Scientist: This site on a bacterial DUF4186 domain-containing protein is mostly helical, with nonpolar side chains lying among charges of both signs. How can a nanobody cover the former while accommodating the latter?

The target is: MRNLDDIFKALSKSAFRSKFHLKGKDLDYLRSKSLPVILVHAQDFIAERLAPAVLENDGKQTPFRGHPVFVAQHATACCCRGCLQKWHYIAKGRALTPAEEAYIVAVLERWLLEETKKLP

The starting nanobody is: QVQLQESGGGLVQPGGSLRLSCAASGFPLSKGSNYWVRQAPEKGLEWVSTILKVEGITYYKDSVKGRFTVSRDNAKNTLYLQMNSLKPEDAAQYYCATARDEYGEIREYRGQGTQVTVSS

Predicted starting complex, target first:
Amino acid sequence: MRNLDDIFKALSKSAFRSKFHLKGKDLDYLRSKSLPVILVHAQDFIAERLAPAVLENDGKQTPFRGHPVFVAQHATACCCRGCLQKWHYIAKGRALTPAEEAYIVAVLERWLLEETKKLP
Amino acid sequence: QVQLQESGGGLVQPGGSLRLSCAASGFPLSKGSNYWVRQAPEKGLEWVSTILKVEGITYYKDSVKGRFTVSRDNAKNTLYLQMNSLKPEDAAQYYCATARDEYGEIREYRGQGTQVTVSS
Repeated sequence: MRNLDDIFKALSKSAFRSKFHLKGKDLDYLRSKSLPVILVHAQDFIAERLAPAVLENDGKQTPFRGHPVFVAQHATACCCRGCLQKWHYIAKGRALTPAEEAYIVAVLERWLLEETKKLP
Repeated sequence: QVQLQESGGGLVQPGGSLRLSCAASGFPLSKGSNYWVRQAPEKGLEWVSTILKVEGITYYKDSVKGRFTVSRDNAKNTLYLQMNSLKPEDAAQYYCATARDEYGEIREYRGQGTQVTVSS
């Protein structure tokens, strides 16, 4: 797990990660549900798709569209266990700990907050 | 199959307190994230409070912060909302809810609700 300022600085240097933004239906959905409700959804996605020690969809655990959390996961490299290991120093090959799940939610929260602040 | 049943509503004077309960079956509440919403006459559904799967993380609507407390009793598989210093604006049908991820689709489960009435 990393200091949030450090990981966001690193993410800002990635062309791929920097291209993801909330827009259209995803932004509308976040606004209609509110961020705390969206984070409830994020916790469920993390618990079901990322936390298990063994995952069926290696490297493709997170869709690219269909929910604002999915956009945030790709933007922050929280989209698969390989990305969590590379970017967040969270070892793959085992289940996520509760502390690691909380860390991932905090990363997503920060990205989602910053995205909504950029918009009029 | 997930079932949620709210109880503990009733009539209270302004400044009074109520404790709402949400008994769950078919799903351990401790394995998911849970939230309270409410609906007053002529208003849409309004989010009130969230307790995440991750321990110690709770969220509140600004107008209820310091007055309401969400909690979960894992042994009873029950979610609670302690409501203190109730105001006429808090009168509503209160629902507990949980969300399940079904690969890119959120399926939300909500009980039938319990009525809170605040008479002046």

Colleague: All structures and binding effects here are computed, not measured. Numbering runs sequentially along each chain, without an antibody scheme. Initially, binder Y35 rests on target V40, framework W47 on target P36, and binder I106 on target H41 and F45. Binder E108 pairs with target K33 and H41.

Scientist: The first step is Y to V at position 59 in CDR2, where the tyrosine has no consistent target contact. Does it undermine what the starting design does well?

Colleague: Yes, it undermines predicted binding. No reliable pose emerges, so contacts cannot explain the loss.

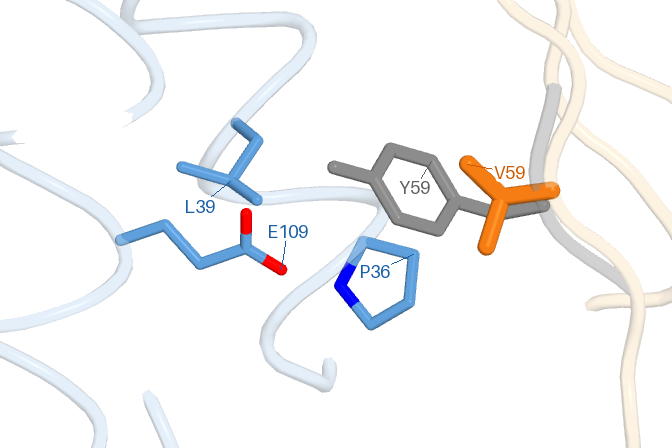
Y to V at position 59, overlaid on the earlier pose near target P36, L39 and E109, with the old side chain gray, the new orange and target residues blue. Here and below, any dashes link polar atoms that lie close in one sampled model; the discussion ignores those that don't recur across predictions.

Scientist: Is Y to P at position 59, replacing that same tyrosine, harmful or helpful?

Colleague: Harmful, in the prediction, and the pose is again uncertain. The tyrosine may support the binding surface in a way neither smaller residue can.

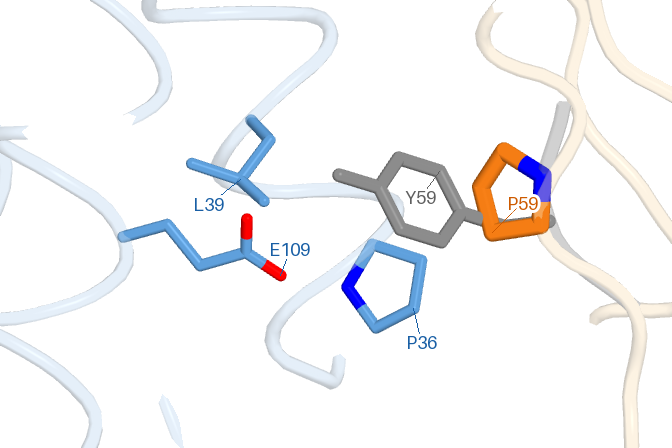
Y to P at position 59, overlaid on the earlier pose near target P36, L39 and E109.

Scientist: In CDR1, S33 grazes target V40 and D44, while K53 in CDR2 has no lasting contact. Is the binder improved by S to T at position 33 with K to E at position 53?

Colleague: It appears not; predicted binding worsens. The binder cannot be placed confidently, and neither replacement can be blamed alone.

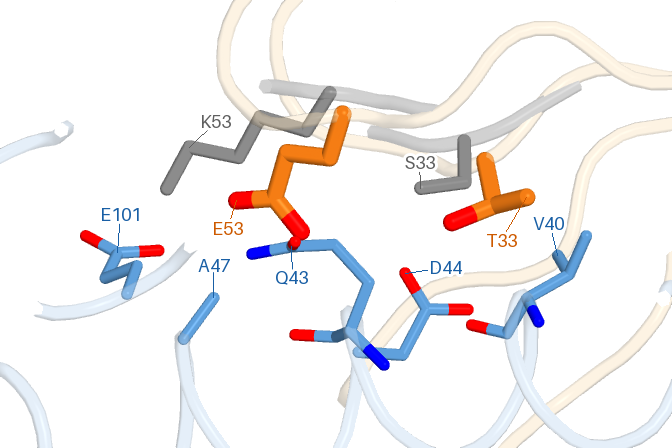
S to T at position 33 and K to E at position 53, overlaid on the earlier pose near target V40, D44 and E101.

Scientist: G104 in CDR3 has no regular target partner. What does G to L at position 104 do to binding?

Colleague: Nothing notable; predicted binding holds steady. Leucine finds no partner either, so glycine stays.

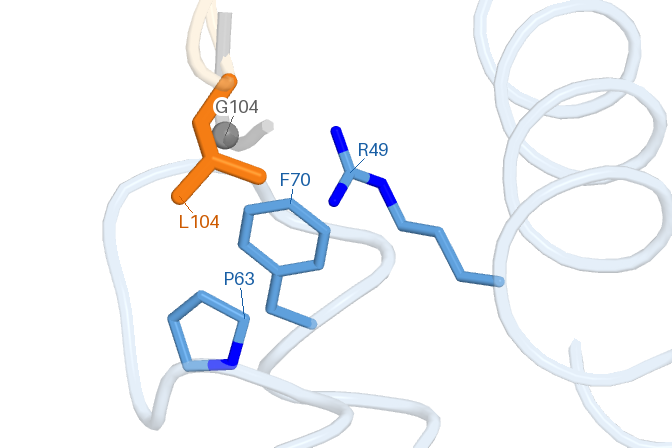
G to L at position 104, with target R49, P63 and F70.

Scientist: In CDR3, E102 lacks a stable contact, while E108 forms a salt bridge with target K33 and a hydrogen bond to target H41. Tell me plainly whether E to R at position 102 with E to D at position 108 helps or harms.

Colleague: It helps predicted binding, and both enter the best design so far. D108 keeps the same partners and R102 gains none, so the contacts reveal neither the reason nor which replacement matters.

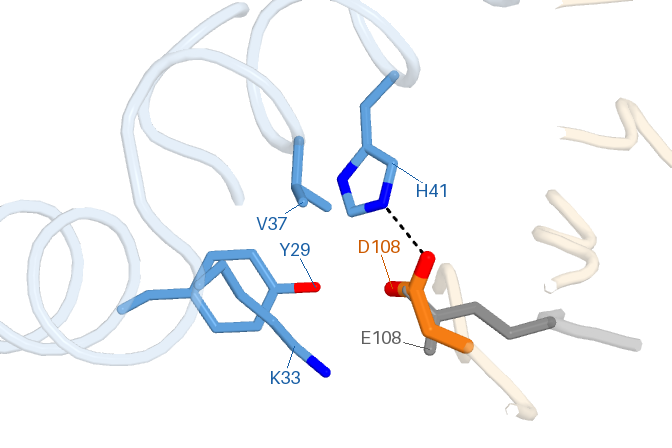
E to D at position 108, with target K33 and H41.

Scientist: T50 in CDR2 only brushes target V40 and Q43. Any binding penalty from T to K at position 50?

Colleague: Yes, a large predicted penalty, with no dependable pose. A long, charged side chain may not fit here.

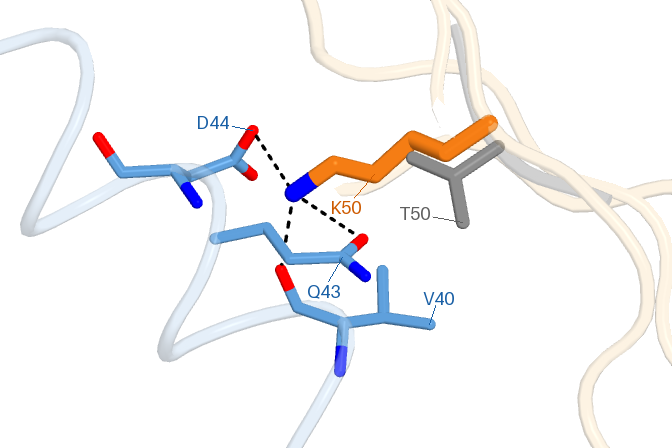
T to K at position 50, with target V40, Q43 and D44.

Scientist: Does T to M at position 50, replacing that same lightly touching threonine, undermine the best design so far?

Colleague: Yes, it severely undermines modelled binding and leaves the pose uncertain. Methionine is neutral, so length or loss of threonine's hydroxyl explains both results better than charge does.

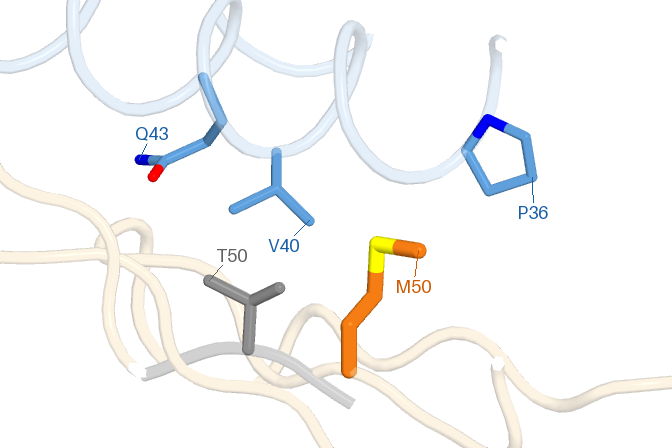
T to M at position 50, with target P36, V40 and Q43.

Scientist: A99 in CDR3 just reaches target H41. Is A to Y at position 99 harmful or helpful to the complex?

Colleague: Neither; the prediction is roughly neutral, and alanine stays. Tyrosine lies against target H41 and D44, but added contact need not bring a net gain.

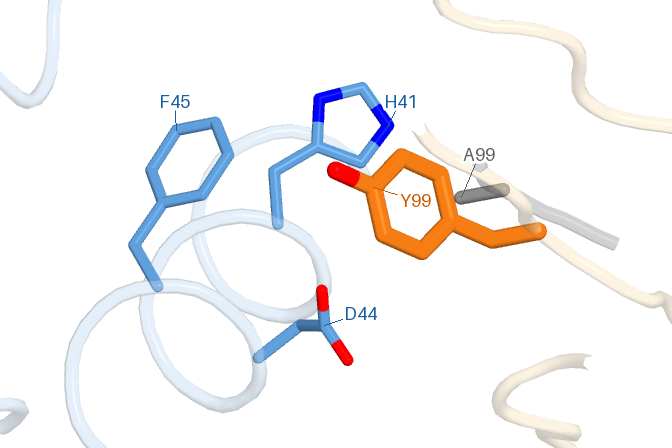
A to Y at position 99, with target H41, D44 and F45.

Scientist: Y35 in CDR1 now covers target V37 and V40. Is the binder improved by Y to I at position 35?

Colleague: It appears not; computed binding worsens sharply. There is no trustworthy pose, but a branched side chain may substitute poorly for a broad ring over those valines.

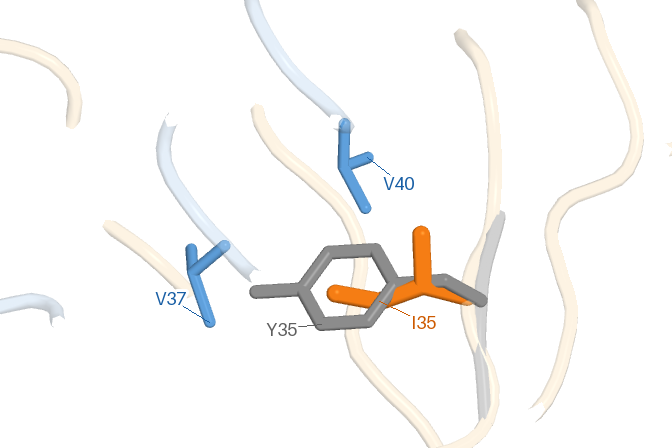
Y to I at position 35, overlaid on the earlier pose near target V37 and V40.

Scientist: I106 in CDR3 sits against target H41 and F45. What does I to M at position 106 do to binding?

Colleague: It greatly strengthens predicted binding and is carried forward. Methionine keeps both partners and adds target D44, perhaps because its flexible, unbranched chain reaches farther. The pose shifts: binder S33 trades a hydrogen bond to target D44 for packing against V40 and Q43, binder W47 gains target V37, and binder Y59 loses a contact with target Q43.

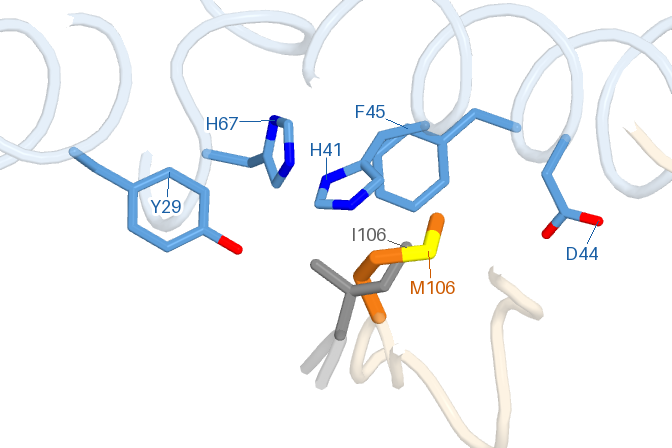
I to M at position 106, with target H41, D44 and F45.

Scientist: With that methionine touching target H41, D44 and F45, tell me plainly whether M to V at position 106 helps or harms.

Colleague: It harms predicted binding. Valine retains target H41 and F45 but loses D44, and the pose shifts again. That supports the idea that reach matters here.

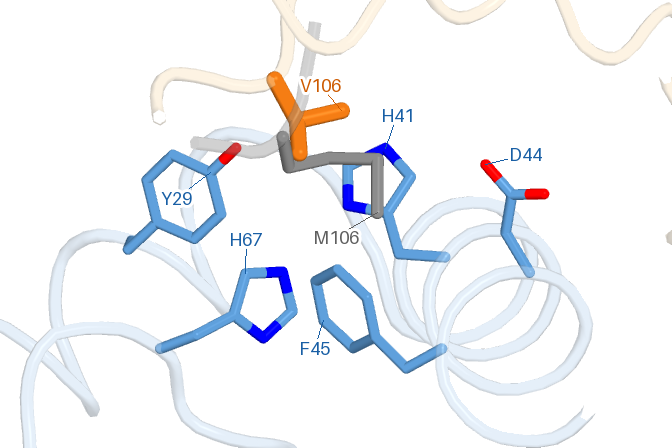
M to V at position 106, with target H41, D44 and F45.

Scientist: D101 in CDR3 touches target F45, forms a salt bridge with target R49, and makes a backbone hydrogen bond to target D44 despite their like charges. Any penalty from D to N at position 101?

Colleague: None predicted, and no bonus either, so aspartate stays. In a shifted pose, asparagine hydrogen-bonds to target D44 and E48. Relief from repulsion may offset the lost salt bridge.

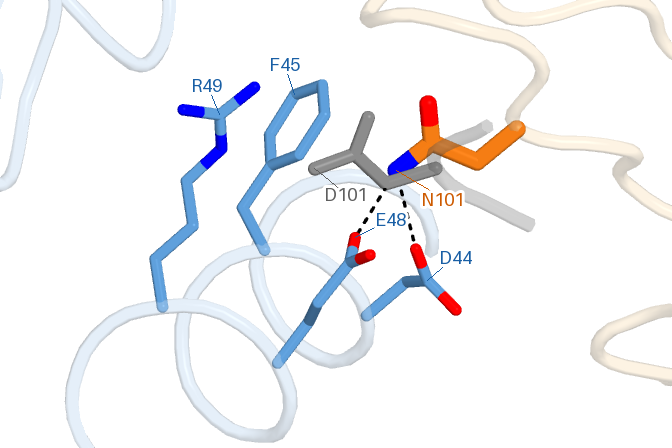
D to N at position 101, with target D44, E48 and R49.

Scientist: Binder Y35 covers target V37 and V40, while binder T50 now touches target V40 and hydrogen-bonds to the backbone of target P36. Does Y to F at position 35 with T to V at position 50 undermine that arrangement?

Colleague: Yes, predicted binding suffers greatly. F35 still covers both valines and V50 meets target P36 and V40, but the hydrogen bond disappears, and binder S33 loses target Q43. Each replacement removes a hydroxyl; either or both could matter.

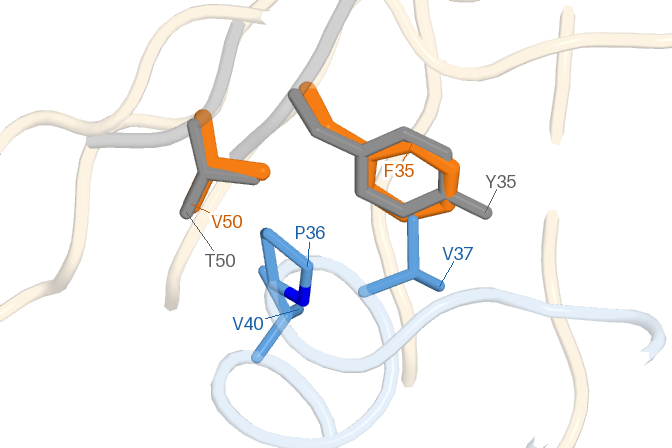
Y to F at position 35 and T to V at position 50, with target P36, V37 and V40.

Scientist: N34 in CDR1 only skims target V40. Is N to M at position 34 harmful or helpful?

Colleague: Helpful, by the prediction, and it joins the best design so far. Methionine also makes only glancing contact with that valine, leaving the gain unexplained.

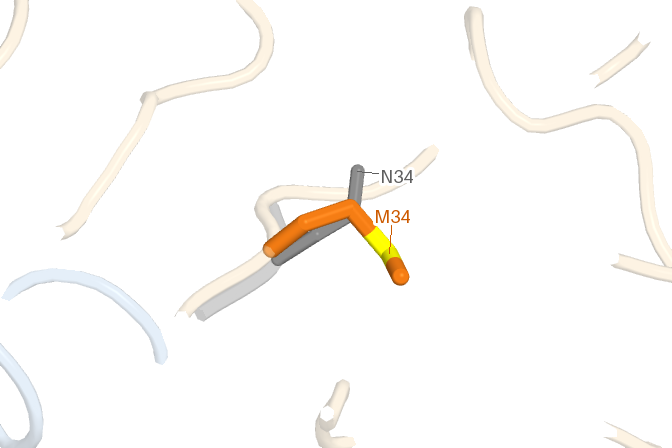
N to M at position 34, with no target residue close enough to draw.

Scientist: In CDR2, K53 now touches target Q43 and forms a salt bridge with target E101, while V54 nestles among target Q43, P98, E101 and A102. Is the binder improved by K to W at position 53 with V to W at position 54?

Colleague: It appears not; modelled binding worsens. W53 meets target Q43 and P98, W54 keeps only target A102, and binder S33 gains a hydrogen bond to target Q43. The lost salt bridge, the added bulk or both may be responsible.

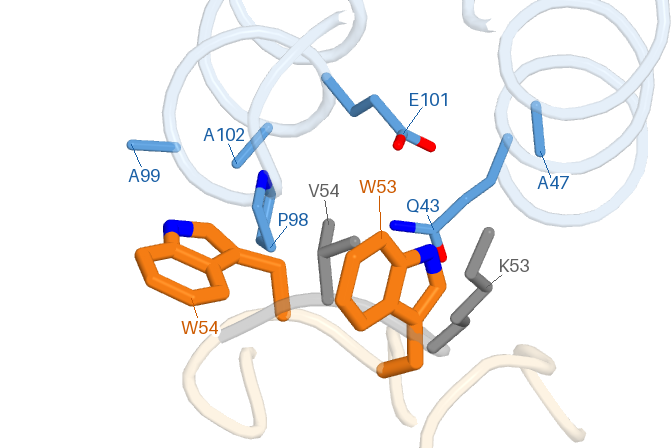
K to W at position 53 and V to W at position 54, with target Q43, P98, E101 and A102.

Scientist: Binder Y35 lies over target V37 and V40, and R100 in CDR3 grazes target D44. What does Y to L at position 35 with R to N at position 100 do?

Colleague: It greatly weakens predicted binding, and no convincing pose results. This fits a need for tyrosine at 35, although the second replacement may contribute.

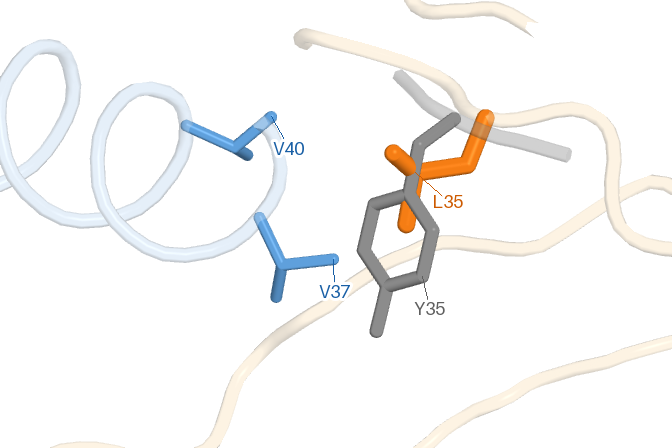
Y to L at position 35, with target V37 and V40.

Scientist: Binder S33 touches target V40. Binder Y59 now rests against target P36, L39 and E109, hydrogen-bonding to that glutamate. Tell me plainly whether S to V at position 33 with Y to L at position 59 helps or harms.

Colleague: It harms computed binding. V33 touches target V40 and D44, while L59 reaches only target Q43. The pose shifts, moving binder W47 from target P36 and V37 to V40 and Q43, and binder Y35 loses target V37. Losing the contacts of Y59 is a plausible cause, but the effects cannot be separated.

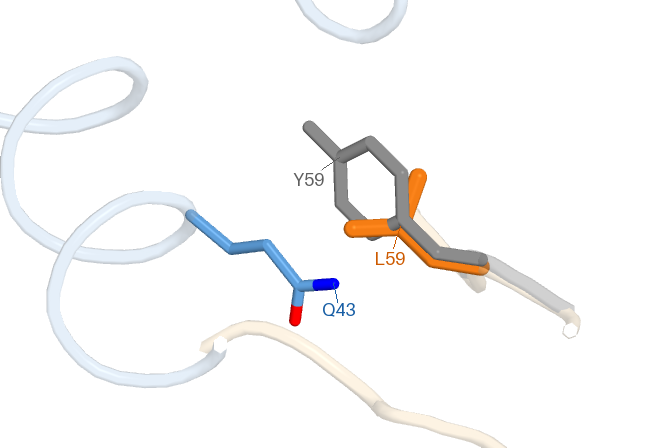
Y to L at position 59 near target Q43, with the old binder overlaid on the new pose.

Scientist: Which design comes out best overall?

Colleague: The one combining N to M at position 34, E to R at position 102, I to M at position 106 and E to D at position 108. It is predicted to bind far better than the start, with a confidently modelled interface.

Its sequence is: QVQLQESGGGLVQPGGSLRLSCAASGFPLSKGSMYWVRQAPEKGLEWVSTILKVEGITYYKDSVKGRFTVSRDNAKNTLYLQMNSLKPEDAAQYYCATARDRYGEMRDYRGQGTQVTVSS

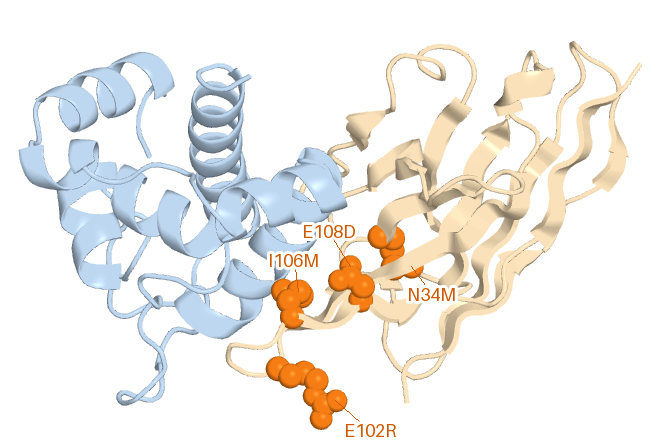
The whole final complex, with the target pale blue, the binder pale orange and side chains that differ from the start as orange spheres.

Scientist: So what does this target want from a binder?

Colleague: The predictions favor aromatic cover for target P36, V37, L39 and V40, supplied by binder Y35, W47 and Y59, beside a small, hydrogen-bonding T50. At binder position 106, flexible methionine suits target H41, D44 and F45 better than branched isoleucine or valine. Methionine is also favored at binder position 34, for unclear reasons.

Around this core, binder D108 pairs with target K33, binder K53 with target E101, and binder D101 with target R49, though asparagine serves about as well in place of D101. Compact binder V54 fits against target P98 and A102.

The predictions argue against long side chains at binder position 50, aliphatic ones at 35 or 59, removing the hydroxyls at 35 and 50 together, and paired tryptophans at 53 and 54.